How does a binder grip a surface where oily side chains, which favor burial, lie beside positively charged ones, which need water or polar partners? That is the problem at this site on a DinB family protein from Phaeodactylibacter sp., and the binder facing it is a 116-residue nanobody.

Target sequence: MKTTQLISELQTTVQGIIETVEAEILPLNKAALNWKPAPEAWSILECFEHLNRYNRFYNAELERALARSARPATFQPGWLGNYFVQSISPGNTKPMKTMKHLNPLGSKLGVKVLEEFLAHQRHLLELLGKAKGANLNQRLVKVEILPLLRLKTGDAFRFVVAHEQRHLQQAIRLKGGGADTVDAVDTVDSIDAVDTIDAVDSGQ

Starting nanobody: QVQLQESGGGLVQAGGSLRLSCVASGRTSRPDQSVWFRQAPGKERKFVAAITDDGAGEAESVKGRFTISRDNAKNTVHLQMNSLKPEDTAVYYCHSSYRGSDGDYWGKGTQVTVSS

Computed backbone of the complex, before any changes:
């Protein structure tokens, strides 16, 4: 995939996420934003707080990676990047667990969660603009759940955006006042999670 | 180009130990990162352990039982597996990422079967 095409597609997707949140989520009242289909399920606000926790980490990592980047080169997706993107993509219906520090359950949340999310998206668009001048093949972005691993900068952008699409879809389903599909509820806990890999700081 | 070959798998009783090796050929430089994954029947590949110049780490499900290490002089990555359980039964794959255009490489996998 050409680097300019990848960046353009990601920018379009992030802009679409912003527009959808502004049109479909921001106008909802507090009761709708905090509604939960079950005690262990996430509300709309909890979905966006979960995304904010990812954005706080990855936007900082991406900024650092772009500041250290070499001259632009044609992007080649890595297998590890594809693995993480595929695992978190909206099309993956398999249940996943969320690590404790990324689990928003039990948080006291208000509309400022959405304001923060939108600010993170505008920052992400700025980072994607800077990505045009970067070598996206450099493995400069730490994986939050295992900081010893590095993703290619381009794969980290792909992962962040795919993860946001997944939880935006989840939030939109909650807007309808419905739970996940019957199959998802019947076969798994309504709280989906990424399979956790505890990062071990070996001190090496 | 690089070829990775795993070895050391087999059948072992629960509580036993195995040591997996992944030998790289066709290249003498050190990879940026090496990772063990495993794939149980009917499941997706899952992370097991990783090693880089910054250190090593193992998945929570195997922490304290599995240890990743490497021997750069022999271009080999190891996975020491102790206190094996039936749920550790899987095909184990090594994966190495190299700097620049050399890309990513997989081994063919080695079967580990833990009997109760």

Every structure and outcome here is computed rather than measured, with each effect judged by comparing predicted interfaces. Residues are numbered sequentially along each chain, not by an antibody scheme, and CDR1, CDR2 and CDR3 are the nanobody's variable loops. Edits are always made to the working design, meaning the best nanobody so far, and are compared against it.

How does T52I + S97L, in CDR2 and CDR3, compare with the start?

Result: It ranks far worse and is dropped. Originally, binder T52 grazes target L148, and binder S97 rests against target R139. Both edits replace a hydroxyl-bearing side chain with a larger hydrocarbon, but the edited nanobody cannot be placed reliably, and neither edit can be singled out.

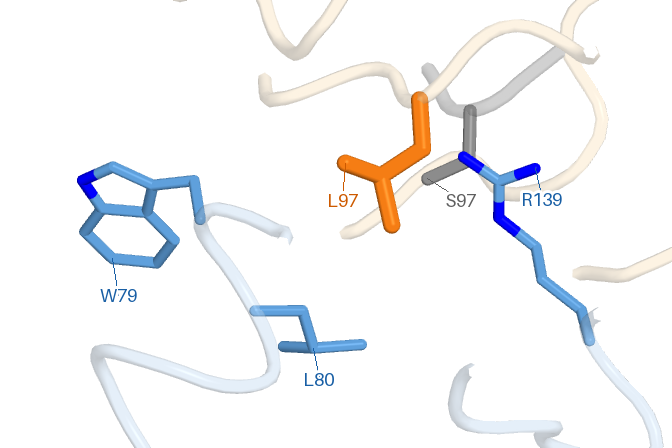
S97L is shown with the old side chain in gray, the new one in orange, and target W79, L80 and R139 in blue. Only one of the repeated predictions is pictured each time, with dashes for its possible hydrogen bonds; the description keeps to bonds found in a majority of the models.

What happens with Q33V + G55T, in CDR1 and CDR2?

Result: The pair is predicted to be strongly deleterious. Binder Q33 lies against target L149 and hydrogen-bonds to the backbone of target R150, while binder G55 skims target L148. Valine cannot make that side-chain bond, and threonine restricts a backbone more than glycine does. Either could matter, but no dependable complex emerges.

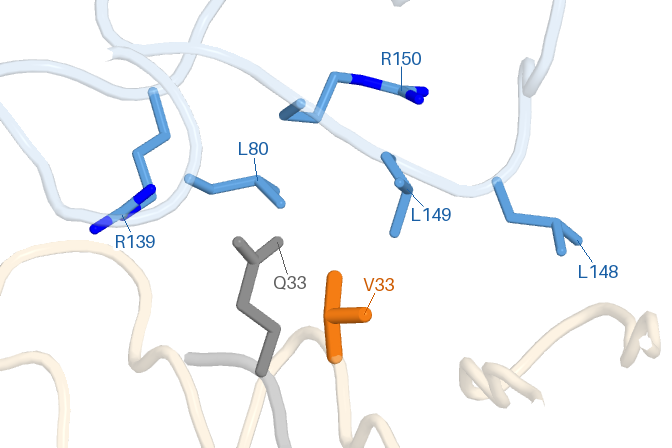
Q33V is shown with target L148, L149 and R150.

How does the CDR2 pair A50E + D54N fare?

Result: This design ranks far worse, with no trustworthy placement on the target. Binder A50 normally sits against target L149, where a glutamate would plausibly be costly to bury. Asparagine also lacks the charge behind the salt bridge from binder D54 to target R150.

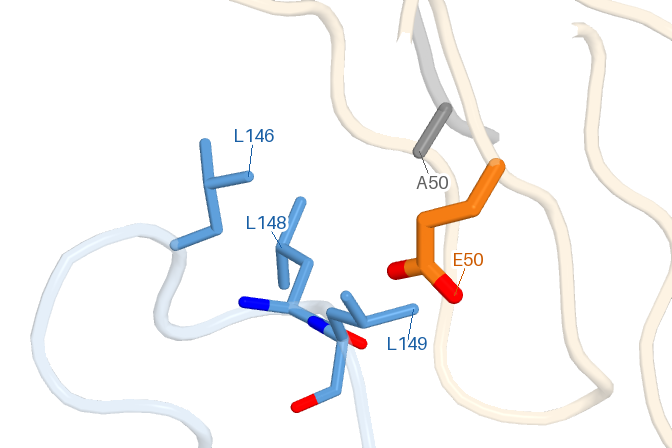
A50E appears with target L146, L148 and L149.

What follows from R30S + A56T, in CDR1 and CDR2?

Result: The edits are predicted to be neutral and are not kept. Binder position 30 has no lasting contact in either form, and position 56 only brushes target L148 and the target's tail. Binder T52 settles against L148, with no net benefit.

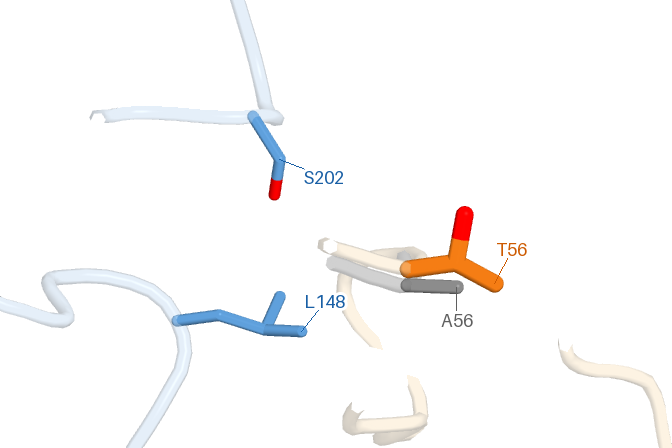
A56T is drawn with target L148 and S202.

What does adding two aromatic rings, A59F + S97Y, do in CDR2 and CDR3?

Result: The ranking is about the same, so the start remains the working design. Binder F59 turns a glancing contact with target I197 into real packing, and binder Y97 still leans on target R139. As the nanobody shifts, its F47 gains contact with target Y83 and L149, but hydrogen bonds from its Y98 to R139 and its D104 to target W79 disappear. The gains and losses may cancel.

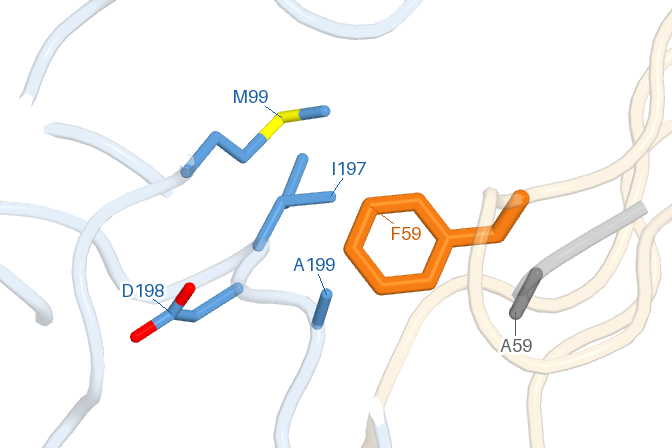
A59F is shown with target M99, I197, D198 and A199.

Where does D54F + Y98K, in CDR2 and CDR3, rank?

Result: It ranks about level with the working design and is set aside. Binder F54 trades the salt bridge for packing on target L148 and R150. Binder K98 keeps the hydrogen bond to target R139, which uses the binder's backbone. The nanobody moves, gaining hydrogen bonds through its T52 and S101 and losing one through its R45. The salt bridge at position 54 therefore seems replaceable.

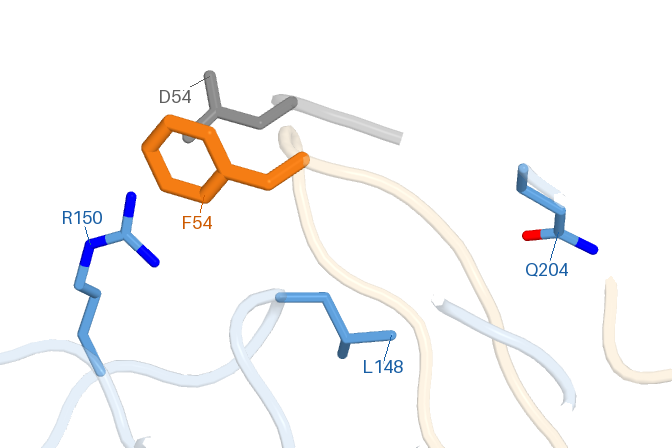
D54F appears with target L148, R150 and Q204.

What is the effect of S97T alone, in CDR3?

Result: The nanobody is predicted to bind much more tightly, and this becomes the working design. Threonine keeps serine's hydroxyl, adds a methyl group and still rests on target R139, but the interface rearranges. The backbones of binder S101 and D102 now hydrogen-bond to R139, replacing that of Y98, and D102 meets target N137. A salt bridge from binder E44 to target K94 and a hydrogen bond from binder R45 to target Y83 are lost.

The small, branched side chain may help shape CDR3 around the arginine. Size alone gives no rule, since the design with tyrosine here is neutral while the one with leucine ranks far worse, each carrying a second edit.

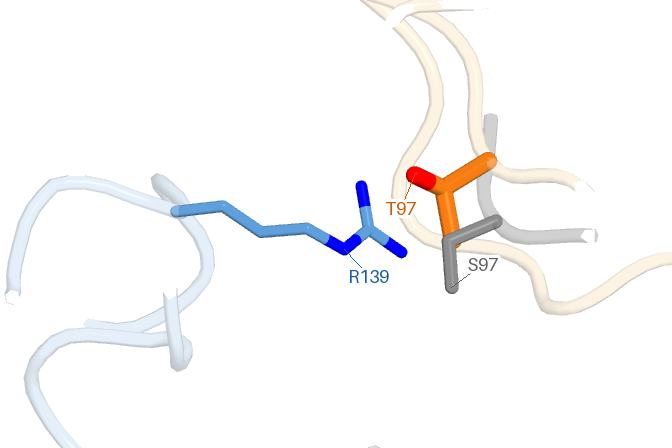
S97T is drawn with target R139.

With T97 in place, how does D54I + D104I, in CDR2 and CDR3, fare?

Result: It ranks far worse, and no reliable arrangement is found. Isoleucine can reproduce neither binder D54's salt bridge to target R150 nor binder D104's hydrogen bond to the backbone of target W79. Because position 54 tolerates phenylalanine in an earlier design, suspicion leans toward D104I, though it is not tested alone.

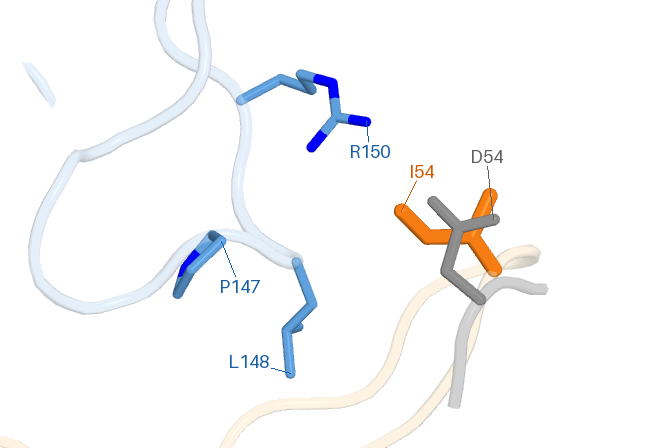
D54I is shown with target P147, L148 and R150.

What comes of A50V + G103E, in CDR2 and CDR3?

Result: Binding is predicted to be much weaker. Valine may crowd the spot where binder A50 meets target L149, or glutamate may disturb the backbone hydrogen bond from binder G103 to target R139. The modelled complex is too uncertain to decide.

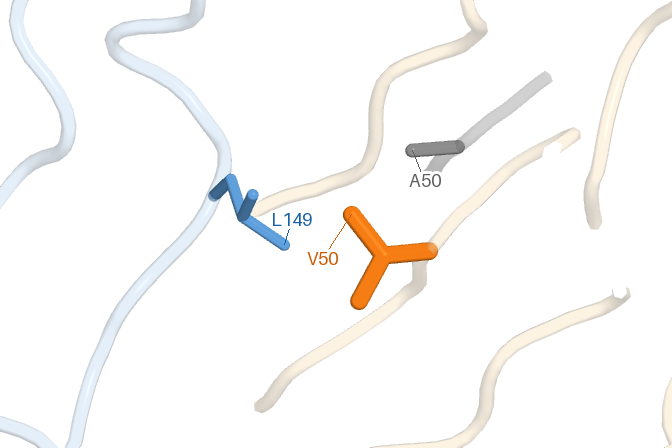
A50V appears with target L149.

How does G57K + D104N, in the same two loops, compare?

Result: It ranks worse and is not kept. Where binder G57 only skims target L148, lysine lies against both L146 and L148. Binder N104 keeps the packing and hydrogen bond with target W79 and adds target G78, while binder H95 reaches target L80. These contacts do not explain the decline, though losing a negative charge near target R139 might contribute.

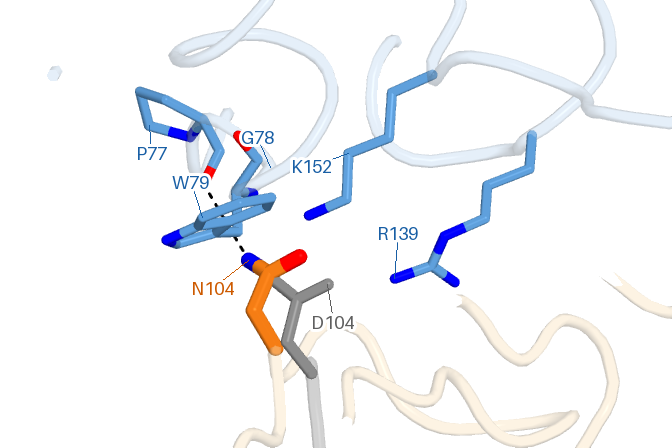
D104N is drawn with target G78, W79, R139 and K152.

What does D32E + D54R do in CDR1 and CDR2?

Result: The pair is predicted to be beneficial, and both edits join the working design. Binder D32 has no stable contact, whereas glutamate, one carbon longer, forms a salt bridge with target R139. Binder R54 gives up the salt bridge to target R150 and packs against it despite their like charges, also hydrogen-bonding to target L148 and S202. The new salt bridge is an appealing explanation, but the two effects cannot be separated.

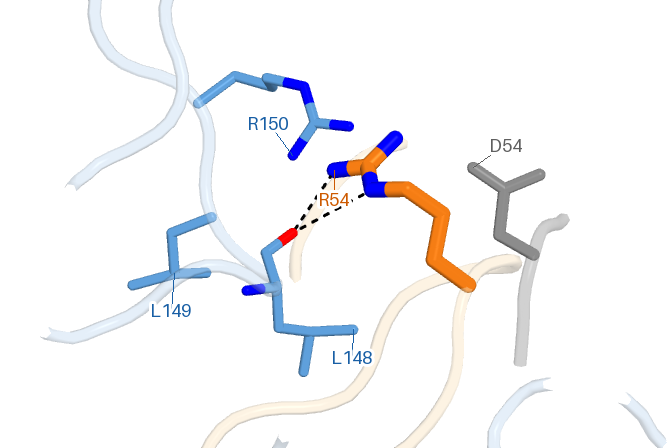
D54R is shown with target L148, L149 and R150.

Where does G57V + D104T, in CDR2 and CDR3, land?

Result: It ranks far worse, with no convincing docked structure. Binder G57 lies just within reach of target L148, V194 and I197, and valine may not fit there. Threonine removes the charge of binder D104 and may not preserve its hydrogen bond to target W79.

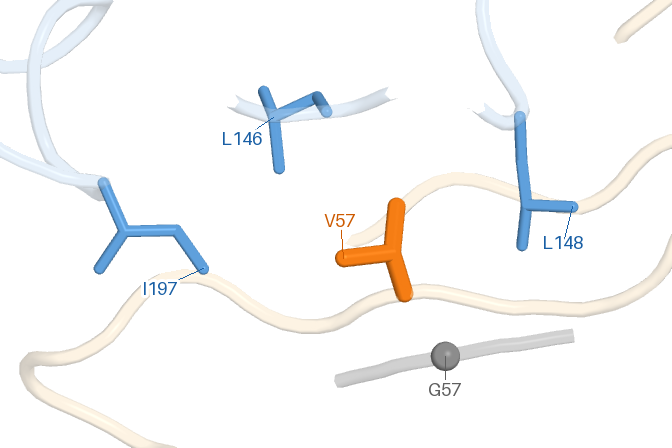
G57V appears with target L146, L148 and I197.

What happens with Q33K + S101D, in CDR1 and CDR3?

Result: This design is predicted to bind far more weakly. Binder K33 still touches target L149, but it loses the hydrogen bond to the backbone of target R150 and brings positive charge near target R139. Binder A50 and R54 also lose their packing on L149 and R150, respectively. Binder D101 retains the backbone bond to R139, making lysine the more visible suspect, although aspartate is not cleared.

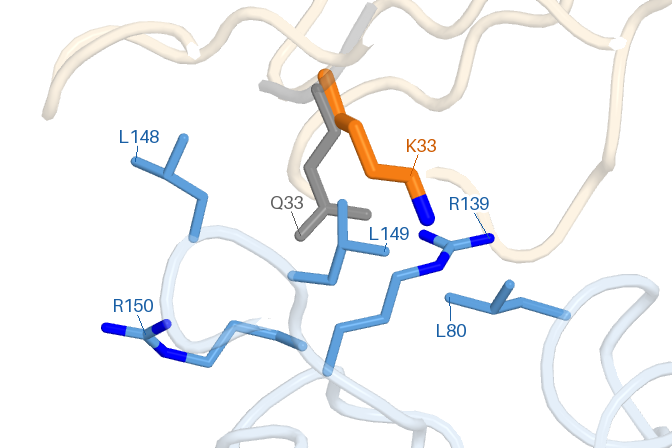
Q33K is drawn with target R139, L149 and R150.

How does E58Y + G103D, in CDR2 and CDR3, fare?

Result: It ranks better, and both edits are carried forward. Binder Y58, like the glutamate before it, only brushes target I197, and binder D103 keeps glycine's backbone bond to target R139. The nanobody shifts, however, so that its F47 presses on target Y83 and its T52 hydrogen-bonds to the backbone of target L148. The benefit may come from this repositioning, which cannot be assigned to either edit.

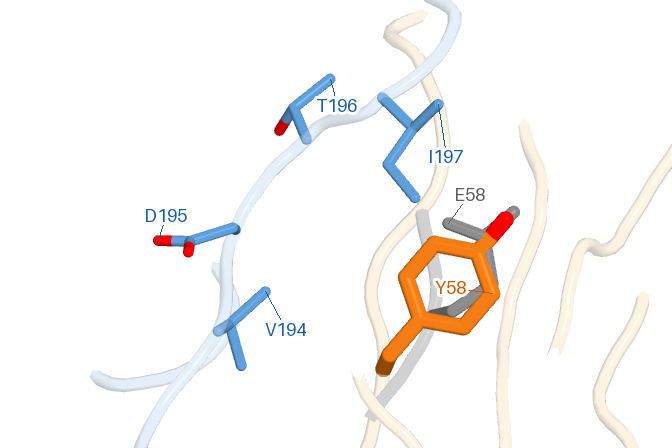
E58Y is shown with target V194, T196 and I197.

What follows from G55N + S101E, in CDR2 and CDR3?

Result: The edits are predicted to be strongly deleterious. Binder N55 presses on target L148, which glycine hardly reaches, and binder E101 keeps its backbone bond to target R139. In the shifted complex, binder D104 gains a salt bridge to R139, but binder E32 loses its own, and binder F37 and F47 each lose an interaction with target Y83. Extra bulk in CDR2 may be displacing the nanobody.

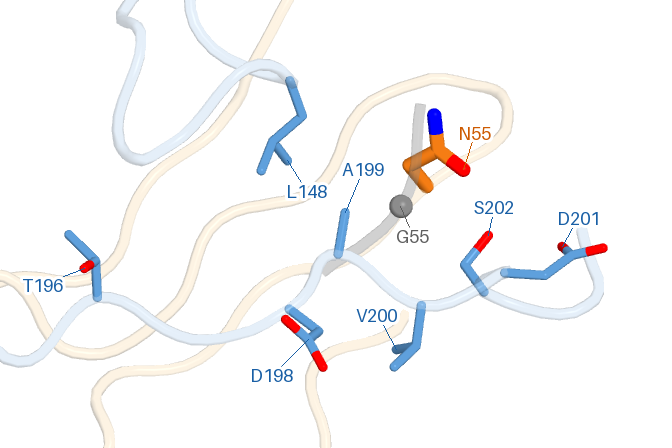
G55N appears with target L148, D198 and S202.

What does R30S do on its own in CDR1?

Result: It is predicted to be neutral, and the working design keeps arginine. Neither side chain holds a contact with the target, which fits the unchanged ranking of R30S + A56T.

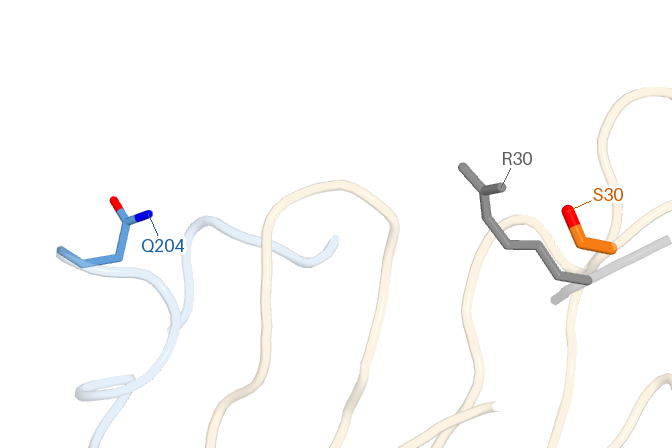
R30S is drawn with target Q204.

What is the effect of G55D alone, in CDR2?

Result: The design ranks far worse and is dropped. Aspartate packs against target L148, but the nanobody moves, and its T52 loses a hydrogen bond and its R54 loses packing with that same leucine. Binder F47 also stops packing on target Y83. Designs with threonine or asparagine at position 55 fare similarly, suggesting that the loop needs glycine's small size or backbone freedom.

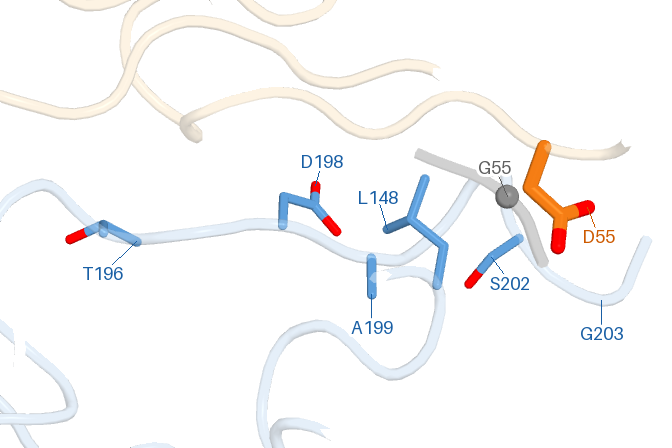
G55D is shown with target L148, D198 and S202.

The best design overall carries D32E + D54R + E58Y + S97T + G103D. It ranks far better than the start, and its interface is predicted with confidence.

Final nanobody: QVQLQESGGGLVQAGGSLRLSCVASGRTSRPEQSVWFRQAPGKERKFVAAITDRGAGYAESVKGRFTISRDNAKNTVHLQMNSLKPEDTAVYYCHSTYRGSDDDYWGKGTQVTVSS

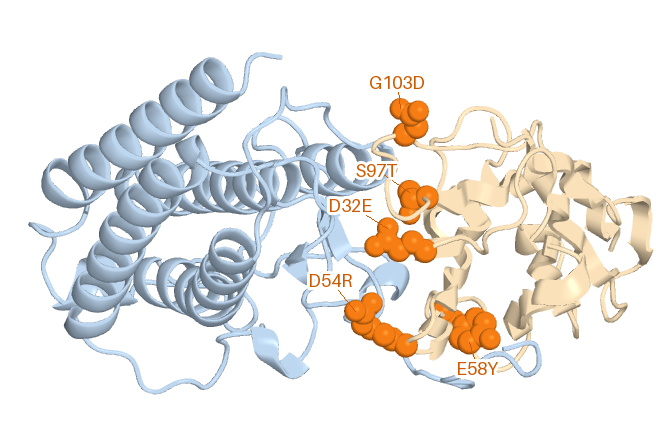
The whole final complex shows the target in pale blue and the binder in pale orange, with side chains that differ from the start as orange spheres.

The predictions favor a binder that surrounds target R139 with polar partners: threonine at binder position 97, backbone hydrogen bonds from positions 101 to 103, and probably glutamate at 32. They pair the target's hydrophobic W79, L80, Y83 and L146 with the aromatic framework residues F37, F47 and W106, although no edit tests these three. Along target L148 to R150, they favor hydrogen-bonding side chains at binder Q33 and T52 and small ones at A50 and G55. Binder position 54 is more permissive, while D104 is best left to hold the backbone of target W79.

The clearest thing to avoid is replacing binder G55. Paired edits also warn, less directly, against valine or lysine at 33, larger residues at 50 or 57, acidic ones at 101, and losing aspartate at 104. Added packing alone is not enough: the favored designs keep the aromatic contacts and the polar network around target R139 in place together.